Interviewer: A lysine flanked by a glycine and an aspartate stands out in a loop of our target, a DUF4326 domain-containing protein from Alphaproteobacteria. The target sequence is: MCRILNKRTGTHDGAVYIGRGSKWGNPFVIGKDGTRAEVIEKYGRWLADQHLLLRSLDELHDRDLLCFCAPLACHGDLLKTLANANRRERVEWWRKVKAAA

The starting antibody Fv is: VH: QVQLVQSGAEVKETGESLNISCKVSGNSFTDLFISWVRQMPGNGLEWMGRIYVFLSSTNYRPSFQGHVTISADKSTSTAYLQWRSLKASDTAMYYCARGGVRSRSGYGGGDGTLIWGQGTMVTVSS VL: EIVMTQSPLTLPVTPGAPASISCRSSQSLLNDEGISVLDWYLQKPGQSPQLLIYLASNRASGVPDRFSGSGSGTDFTLKISRVEAEDVGVYYCMQRYNNIDFGQGTRLEIK

Backbone model:
């Protein structure tokens, strides 16, 4: 049920849009800010500083997520993991990112 | 000005371990993605993998997964490419490369174009 | 992995003549802004590769205007309007849309 869906592949009633233009969008542009893998890593580091978004992760819990990336890797993979993680798992992820600083 | 200075040429025998280095001068080492690229004698360029220094997270081309280890040391601004057991087919020129310098946000990392080190020649005899 | 296919693999050129190198990718390199994430590098004899063209068509700093890049999506071309002796080397296309993959290289030779 908790899938990363591609907006170009049809109508996706009930999915939450996480792409560019939404508050969940990756602000890093492939080609300008790195490769696909690099902008995904930058997104994780950026998200750890986005305290309002982190407090809003439950909005995505048990939801299908919609972007233009599937089936290619994207920032939605991290959002799905965190949205369906418990509080301990979210804090552990956050501490790992912050300790790397 | 950003420079990548690699360790010197190596002559090794099959089965030996090896660690070659890539020291990055300039600021923001922690923010960098560092790639390693192989060029076998008379052949083209082959991306081996990369490390995001900030998280020490690595991605490998599948053919290199398990055969080499990419790592970095933040305290010395140095990236590494390591073999536990060299093969004769590891004879090649090895380049490190980083993303081009671009000031866009506090998250660094460049635009994904490559600035290259001078290369390290590794010769492995049987 | 994205397969990058260059042609020709060897390109002998008379000095002063134009040259053209083709690069095709096994999948589209277009990002969400419609930009093709494809670069061209030149490796001169005994040297590290150096950037010529980034994002399909932009010349890197210090690259002469006789070098130009074109194409989009999956088909790309590097052109040299007038080949000079200093242009000898191996030209690589490189995709950086998803990880990094290089073409096989095109060896430009003066004949």
């Amino acid at each position: 049920m908790c899938r990363i869906l591609n907006k170009r592949t049809g109508t996706h009633d009930g999915a939450v849009y996480i792409g560019r233009g939404s508050k969940w969008g990756n602000p890093f542009v492939i080609g300008k800010d790195g490769t696909r893998a690099e902008v995904i890593e930058k997104y994780g580091r950026w998200l750890a500083d986005q305290h309002l978004l982190l407090r809003s992760l439950d909005e995505l819990h048990d939801r299908d997520l919609l972007c233009f990336c599937a089936p290619l890797a994207c920032h939605g993979d991290l959002l799905k993991t965190l949205a369906n993680a418990n509080r301990r798992e979210r804090v552990e992820w956050w501490r790992k990112v912050k300790a790397a600083a | 000005q950003v420079q990548l200075v690699q360790s010197g040429a190596e002559v090794k025998e099959t089965g030996e371990s090896l660690n070659i280095s890539c020291k990055v001068s300039g600021n923001s080492f922690t923010d960098l993605f560092i790639s390693w690229v192989r060029q076998m004698p008379g052949n083209g360029l082959e991306w081996m993998g990369r490390i995001y220094v900030f998280l020490s997270s690595t991605n490998y081309r599948p053919s290199f997964q398990g055969h080499v280890t990419i790592s970095a040391d933040k305290s010395t601004s140095t990236a590494y490419l390591q073999w536990r057991s060299l093969k004769a087919s590891d004879t090649a020129m090895y380049y490190c490369a980083r993303g081009g310098v671009r000031s866009r946000s506090g998250y660094g990392g460049g635009d994904g174009t490559l600035i290259w080190g001078q290369g390290t020649m590794v010769t492995v005899s049987s | 992995e994205i397969v990058m296919t260059q042609s020709p693999l060897t390109l002998p050129v008379t000095p002063g003549a134009p040259a053209s190198i083709s690069c095709r990718s096994s999948q589209s390199l277009l990002n969400d802004e419609g930009i093709s994430v494809l670069d061209w590098y030149l490796q001169k004899p005994g040297q590290s590769p150096q950037l010529l063209i980034y994002l399909a068509s932009n010349r890197a700093s210090g690259v002469p205007d006789r070098f130009s890049g074109s194409g989009s999506g999956t088909d790309f071309t590097l052109k040299i309007s007038r080949v000079e002796a200093e242009d000898v080397g191996v030209y690589y296309c490189m995709q950086r849309y998803n990880n990094i993959d290089f073409g096989q290289g095109t060896r430009l030779e003066i004949k």

How should I read the results?

Designer: Every structure and outcome here is computed, and none is measured. H: and L: mark the antibody's heavy and light chains, each numbered sequentially, and unprefixed residues belong to the target. Each design modifies the template, meaning the best design so far.

Interviewer: Is H:G109F predicted to bind more weakly or more strongly than the starting template?

Designer: Probably neither; the predictions are roughly equal. H:Gly109 in CDR-H3 only grazes Lys42, and phenylalanine finds no lasting contact, so the template stays.

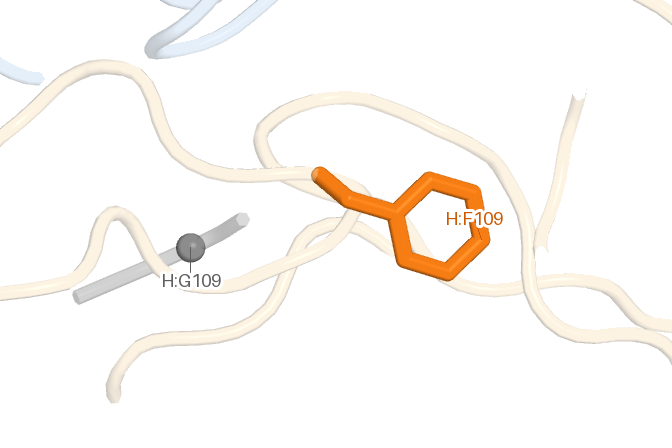
H:G109F with the old binder overlaid and no target residue close enough to draw; close-ups show old side chains gray, new ones orange and target residues blue. Each close-up shows one of several predicted models, with close polar atoms joined by dashes; the discussion ignores those that don't recur across predictions.

Interviewer: Does L:R96H weaken or strengthen modelled binding?

Designer: It weakens predicted binding greatly. L:Arg96 in CDR-L3 lies against Gly31 and hydrogen-bonds to its backbone. With histidine, no reliable pose emerges, perhaps because the shorter side chain cannot reach that backbone.

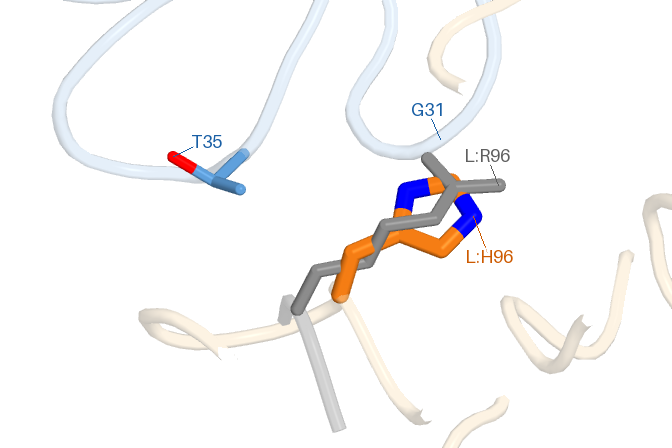
L:R96H with target Gly31 and Thr35.

Interviewer: Is H:S57R predicted to bind less well than the template?

Designer: No, it is expected to bind better, and becomes the template. In CDR-H2, serine's hydrogen bond to Glu41 gives way to an arginine that rests against the glutamate and forms a salt bridge, the likely source of the gain. Elsewhere, the H:Gly100 backbone gains a hydrogen bond to Lys42, while H:Tyr52 loses one to Arg45.

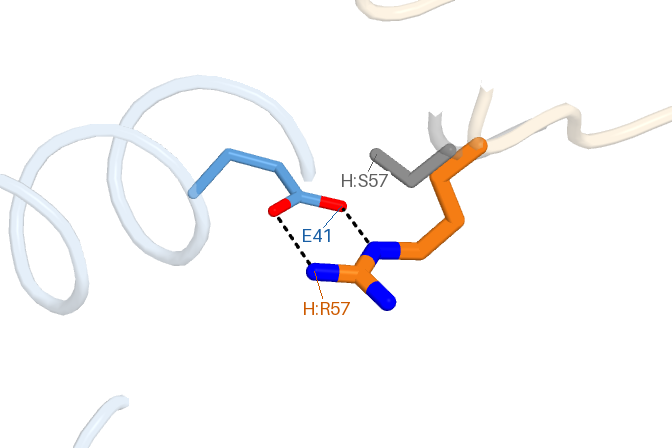
H:S57R with target Glu41.

Interviewer: Is H:F33Y/H:G112T expected to make the antibody bind better?

Designer: No, predicted binding is far worse. H:Phe33 in CDR-H1 sits against the helix residues Glu38, Glu41 and Lys42, while H:Gly112 in CDR-H3 makes a backbone-to-backbone hydrogen bond with Lys32. The variant has no trustworthy pose, and the pair doesn't reveal which substitution is responsible.

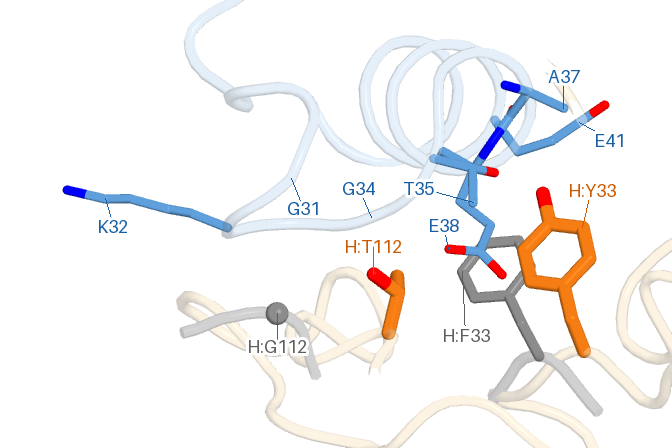
H:F33Y/H:G112T with target residues including Lys32, Glu38 and Glu41.

Interviewer: Can I use H:F33G without losing predicted binding?

Designer: No, computed binding drops sharply. Glycine replaces the ring's packing with a backbone hydrogen bond to Glu38. The pose shifts: H:Tyr52 moves to Thr35, Ala37 and Glu38, and both it and H:Arg57 stop packing against Glu41. The ring seems to hold the antibody in register on the helix.

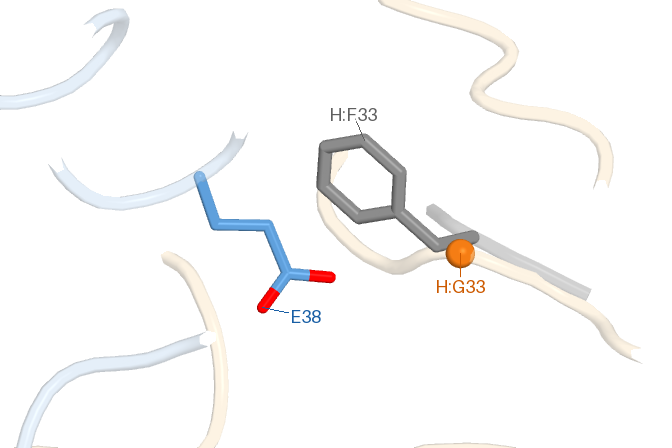
H:F33G with target Glu38 and the old binder overlaid on the new pose.

Interviewer: Is L:V37M expected to bind more weakly or more strongly?

Designer: Much more weakly, by prediction. L:Val37 in CDR-L1 nestles against Ile30 and Gly31. Methionine is also hydrophobic but yields no dependable pose, which suggests there is little room for a longer side chain.

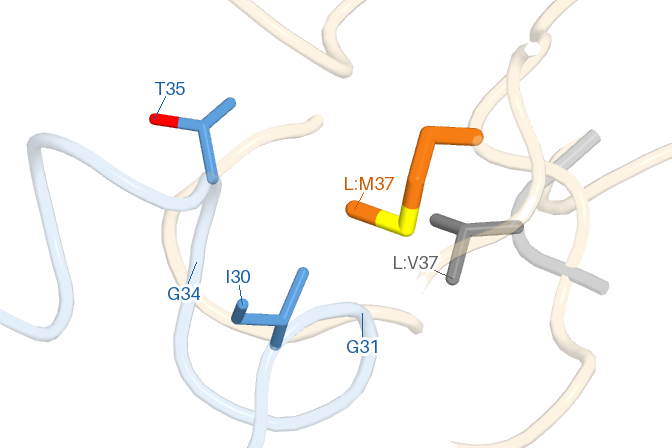
L:V37M with target Ile30, Gly31, Gly34 and Thr35.

Interviewer: Does L:E33F/L:R96T weaken or strengthen predicted binding?

Designer: It weakens it severely in the model, leaving the pose uncertain. L:Glu33 in CDR-L1 touches Val29 and forms a salt bridge with Lys32, which phenylalanine cannot do. Threonine removes the arginine that bonds to the Gly31 backbone. That echoes the histidine result, though either substitution could contribute.

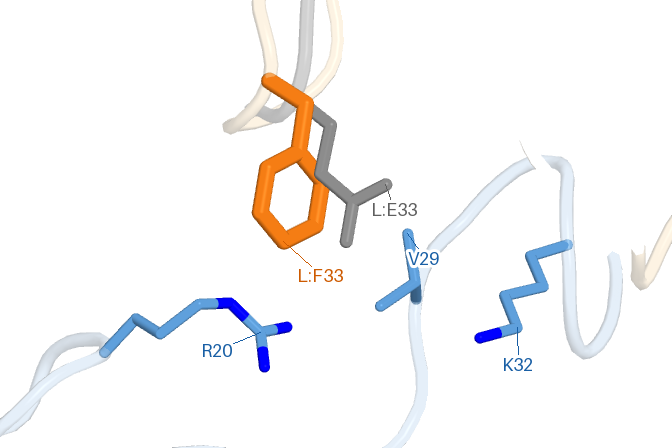
L:E33F with target Arg20, Val29 and Lys32.

Interviewer: Is L:N99D expected to bind less well than the template?

Designer: No, it is predicted to bind better, and joins H:S57R in the template. This CDR-L3 position gains a negative charge, but asparagine and aspartate both merely brush Thr35 and Ala37. The contacts don't explain the improvement.

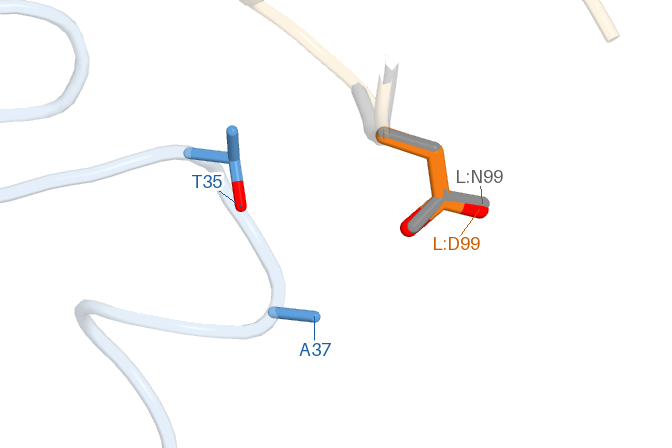
L:N99D with target Thr35 and Ala37.

Interviewer: Does L:V37R/L:Y97N improve predicted binding?

Designer: No, computed binding is far worse, with no credible pose. Arginine puts a long, charged side chain where valine meets Ile30 and Gly31. Asparagine removes the CDR-L3 ring of L:Tyr97, a residue that lies against Ile30 and Arg36 and hydrogen-bonds to Arg36, including backbone to backbone. Either could be costly.

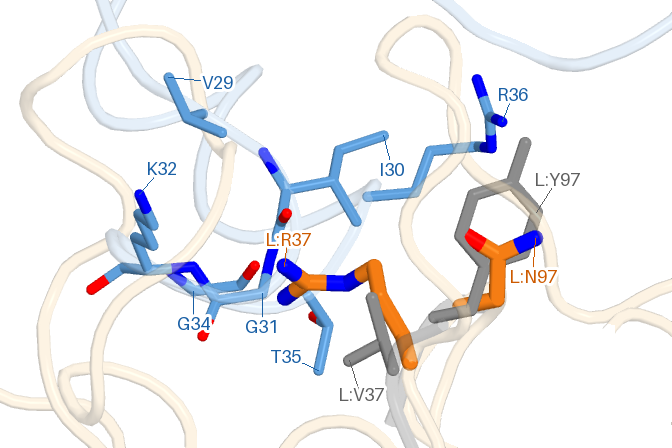
L:V37R/L:Y97N laid onto the earlier pose, with target residues including Ile30, Gly31 and Arg36.

Interviewer: Can I use H:F33Y alone without losing modelled binding?

Designer: No, a large drop is expected. Tyrosine still lies against Glu38 and Glu41 and hydrogen-bonds to the Glu38 backbone, but no longer packs against Lys42. H:Arg102 also comes near the like-charged Arg45. Even one added hydroxyl apparently disturbs the fit.

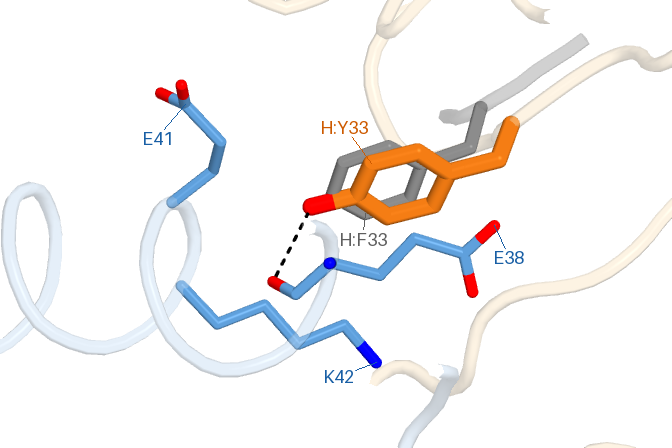
H:F33Y with target Glu38, Glu41 and Lys42.

Interviewer: Is L:E33W predicted to bind more weakly or more strongly?

Designer: More weakly, according to the model. Tryptophan keeps the Val29 contact and reaches Arg20, but gives up the salt bridge to Lys32. A bulky ring may suit this charged patch poorly.

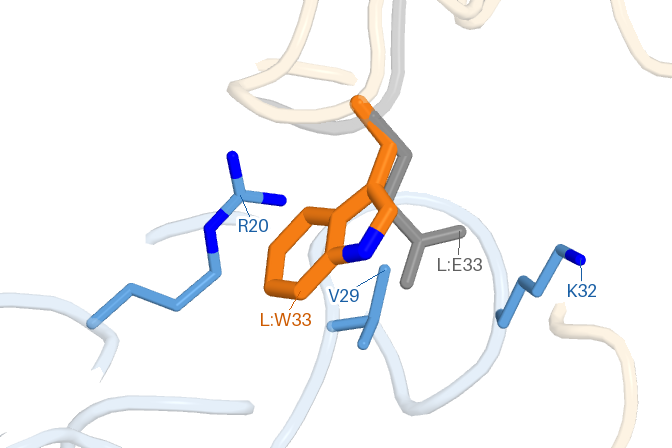
L:E33W with target Arg20, Val29 and Lys32.

Interviewer: Does H:F33R weaken or strengthen computed binding?

Designer: It weakens predicted binding greatly. Arginine might look like a partner for Glu38 and Glu41, yet no reliable pose forms. The position seems to need phenylalanine's flat, nonpolar face against those side chains and Lys42.

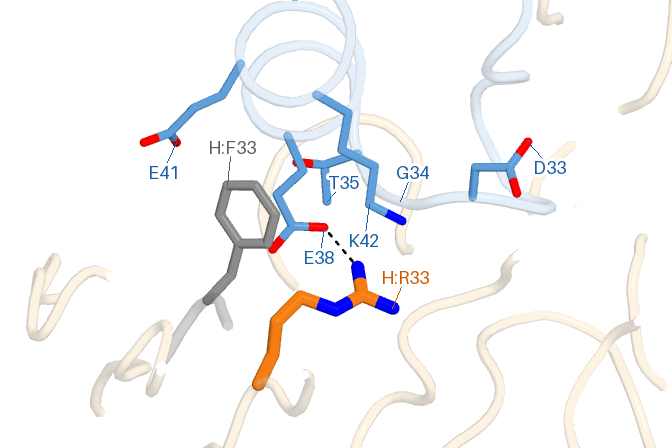
H:F33R with target residues including Glu38, Glu41 and Lys42.

Interviewer: Is H:F33Y/H:L55I expected to bind less well than the template?

Designer: Yes, far less well by prediction. Tyrosine bonds to the Glu38 backbone and packs against that residue only. In CDR-H2, H:Leu55 skims Glu41, Lys96 and Ala100, and isoleucine skims just Glu41. The pose moves, adding a salt bridge from H:Arg104 to Asp33 but breaking the bond from H:Gly112 to Lys32. Tyrosine alone already costs heavily, so isoleucine's effect is unclear.

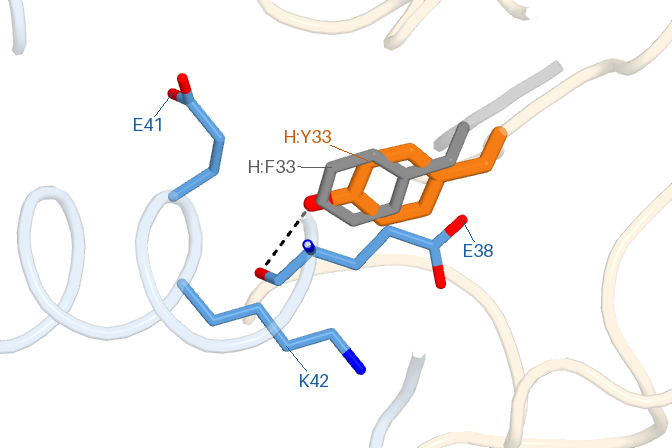
H:F33Y with target Glu38, Glu41 and Lys42.

Interviewer: Does H:L55F improve predicted binding?

Designer: No, modelled binding stays about the same. Phenylalanine turns leucine's glancing contacts into packing against Arg45, Val97 and Ala100, and H:Tyr52 regains its hydrogen bond to Arg45. The extra contact brings no clear benefit, so the template keeps leucine.

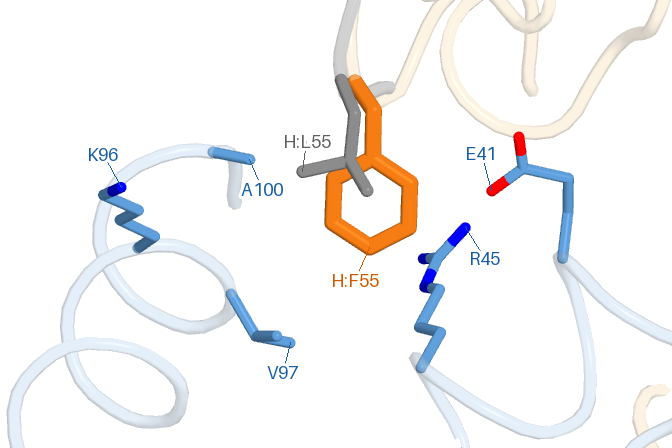
H:L55F with target Glu41, Arg45, Lys96, Val97 and Ala100.

Interviewer: Can I use H:F33Y/H:G100N without losing predicted binding?

Designer: No, binding is expected to fall steeply. Tyrosine again packs only against Glu38. In CDR-H3, asparagine loses glycine's backbone hydrogen bond to Lys42 and just grazes Lys32, while H:Arg104 approaches the like-charged Arg45. Tyrosine could account for the drop, so asparagine can't be judged separately.

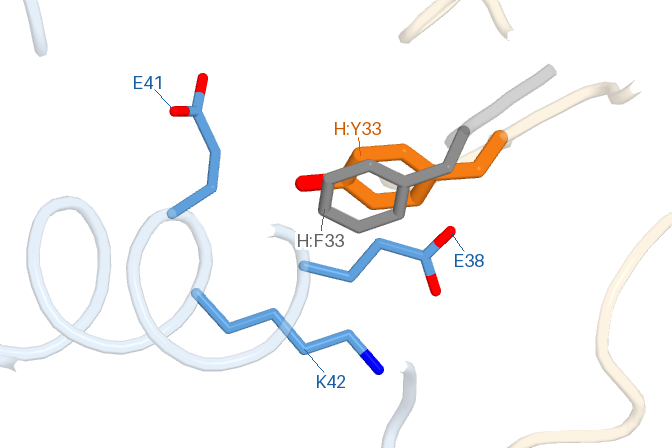
H:F33Y with target Glu38, Glu41 and Lys42.

Interviewer: Is H:Y107E/L:E33Q expected to bind more weakly or more strongly?

Designer: More strongly, by prediction, and both enter the template. H:Tyr107 in CDR-H3 contacts the target in the starting design but has no stable contact by now, and glutamate has none either. Glutamine keeps the Val29 contact without the Lys32 salt bridge, so that bridge appears dispensable here. H:Arg102 settles against Asp33, though close to the like-charged Lys32. The contacts offer no clear explanation, and neither substitution can take sole credit.

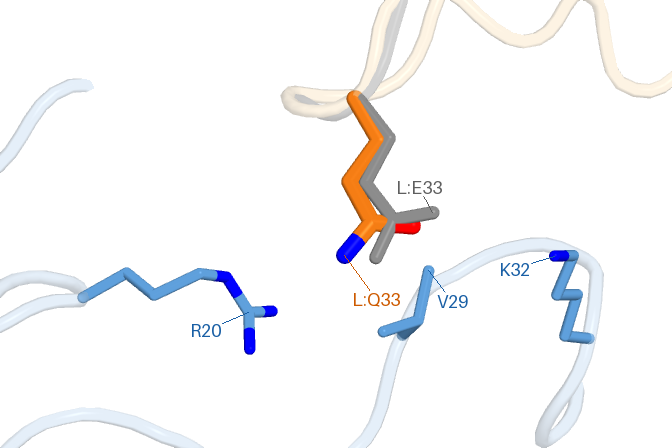
L:E33Q with target Arg20, Val29 and Lys32.

Interviewer: Does H:T30E/L:N98Q weaken or strengthen modelled binding?

Designer: Neither; the prediction is steady, and the template stays. In CDR-H1, threonine brushes Arg45, and glutamate brushes Arg45 and Ala100 without forming a salt bridge. In CDR-L3, the longer glutamine firms up asparagine's faint contacts with Arg36 and Leu72, without a net gain.

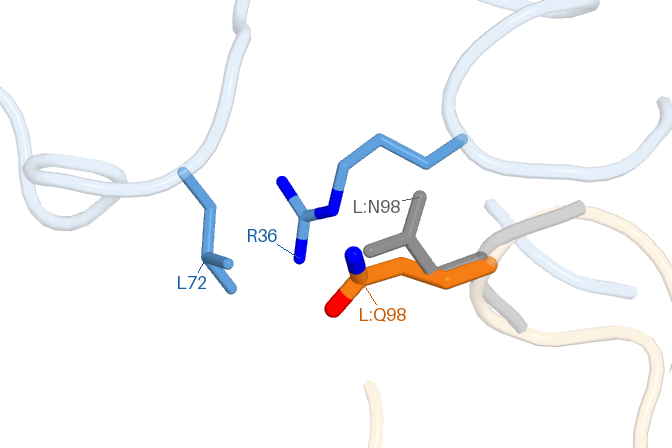
L:N98Q with target Arg36 and Leu72.

Interviewer: Which design comes out best overall?

Designer: The one carrying H:S57R/H:Y107E/L:E33Q/L:N99D. It is predicted to bind far better than the start, with a confidently modelled interface. Its sequence is: VH: QVQLVQSGAEVKETGESLNISCKVSGNSFTDLFISWVRQMPGNGLEWMGRIYVFLSRTNYRPSFQGHVTISADKSTSTAYLQWRSLKASDTAMYYCARGGVRSRSGEGGGDGTLIWGQGTMVTVSS VL: EIVMTQSPLTLPVTPGAPASISCRSSQSLLNDQGISVLDWYLQKPGQSPQLLIYLASNRASGVPDRFSGSGSGTDFTLKISRVEAEDVGVYYCMQRYNDIDFGQGTRLEIK

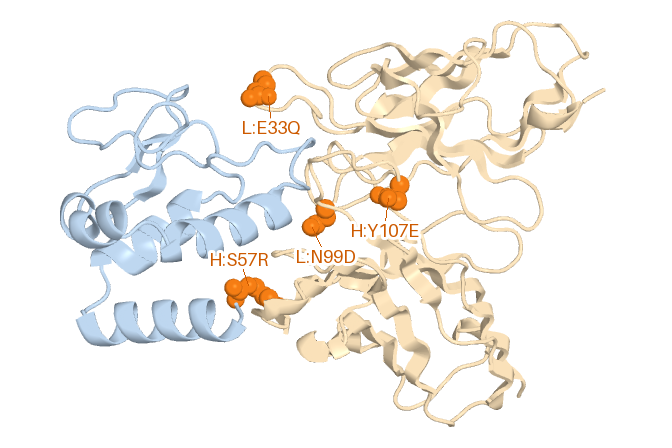
The whole final complex, with the target pale blue, the binder pale orange and the side chains that differ from the start as orange spheres.

Interviewer: What does this target want from a binder?

Designer: The predictions favor a close fit to two neighboring surfaces. On the helix, they favor the nonpolar ring of H:Phe33 across Glu38, Glu41 and Lys42, with the positive charge of H:Arg57 at Glu41. The best design also pairs H:Asp31 with Arg45.

On the loop and adjoining Arg36, they favor compact, hydrophobic L:Val37 against Ile30 and Gly31, and the long hydrogen-bond donor L:Arg96 at the Gly31 backbone. Aromatic L:Tyr97 and the backbone bonds from H:Gly100 and H:Gly112 seem worth keeping, although these positions change only in pairs. Aspartate is preferred at L:99, as is glutamate at H:107 together with glutamine at L:33.

They disfavor tyrosine, glycine or arginine at H:33, longer side chains at L:37, shorter ones at L:96 and bulky rings at L:33. Extra packing at the margins, as at H:55 or L:98, offers no clear predicted gain.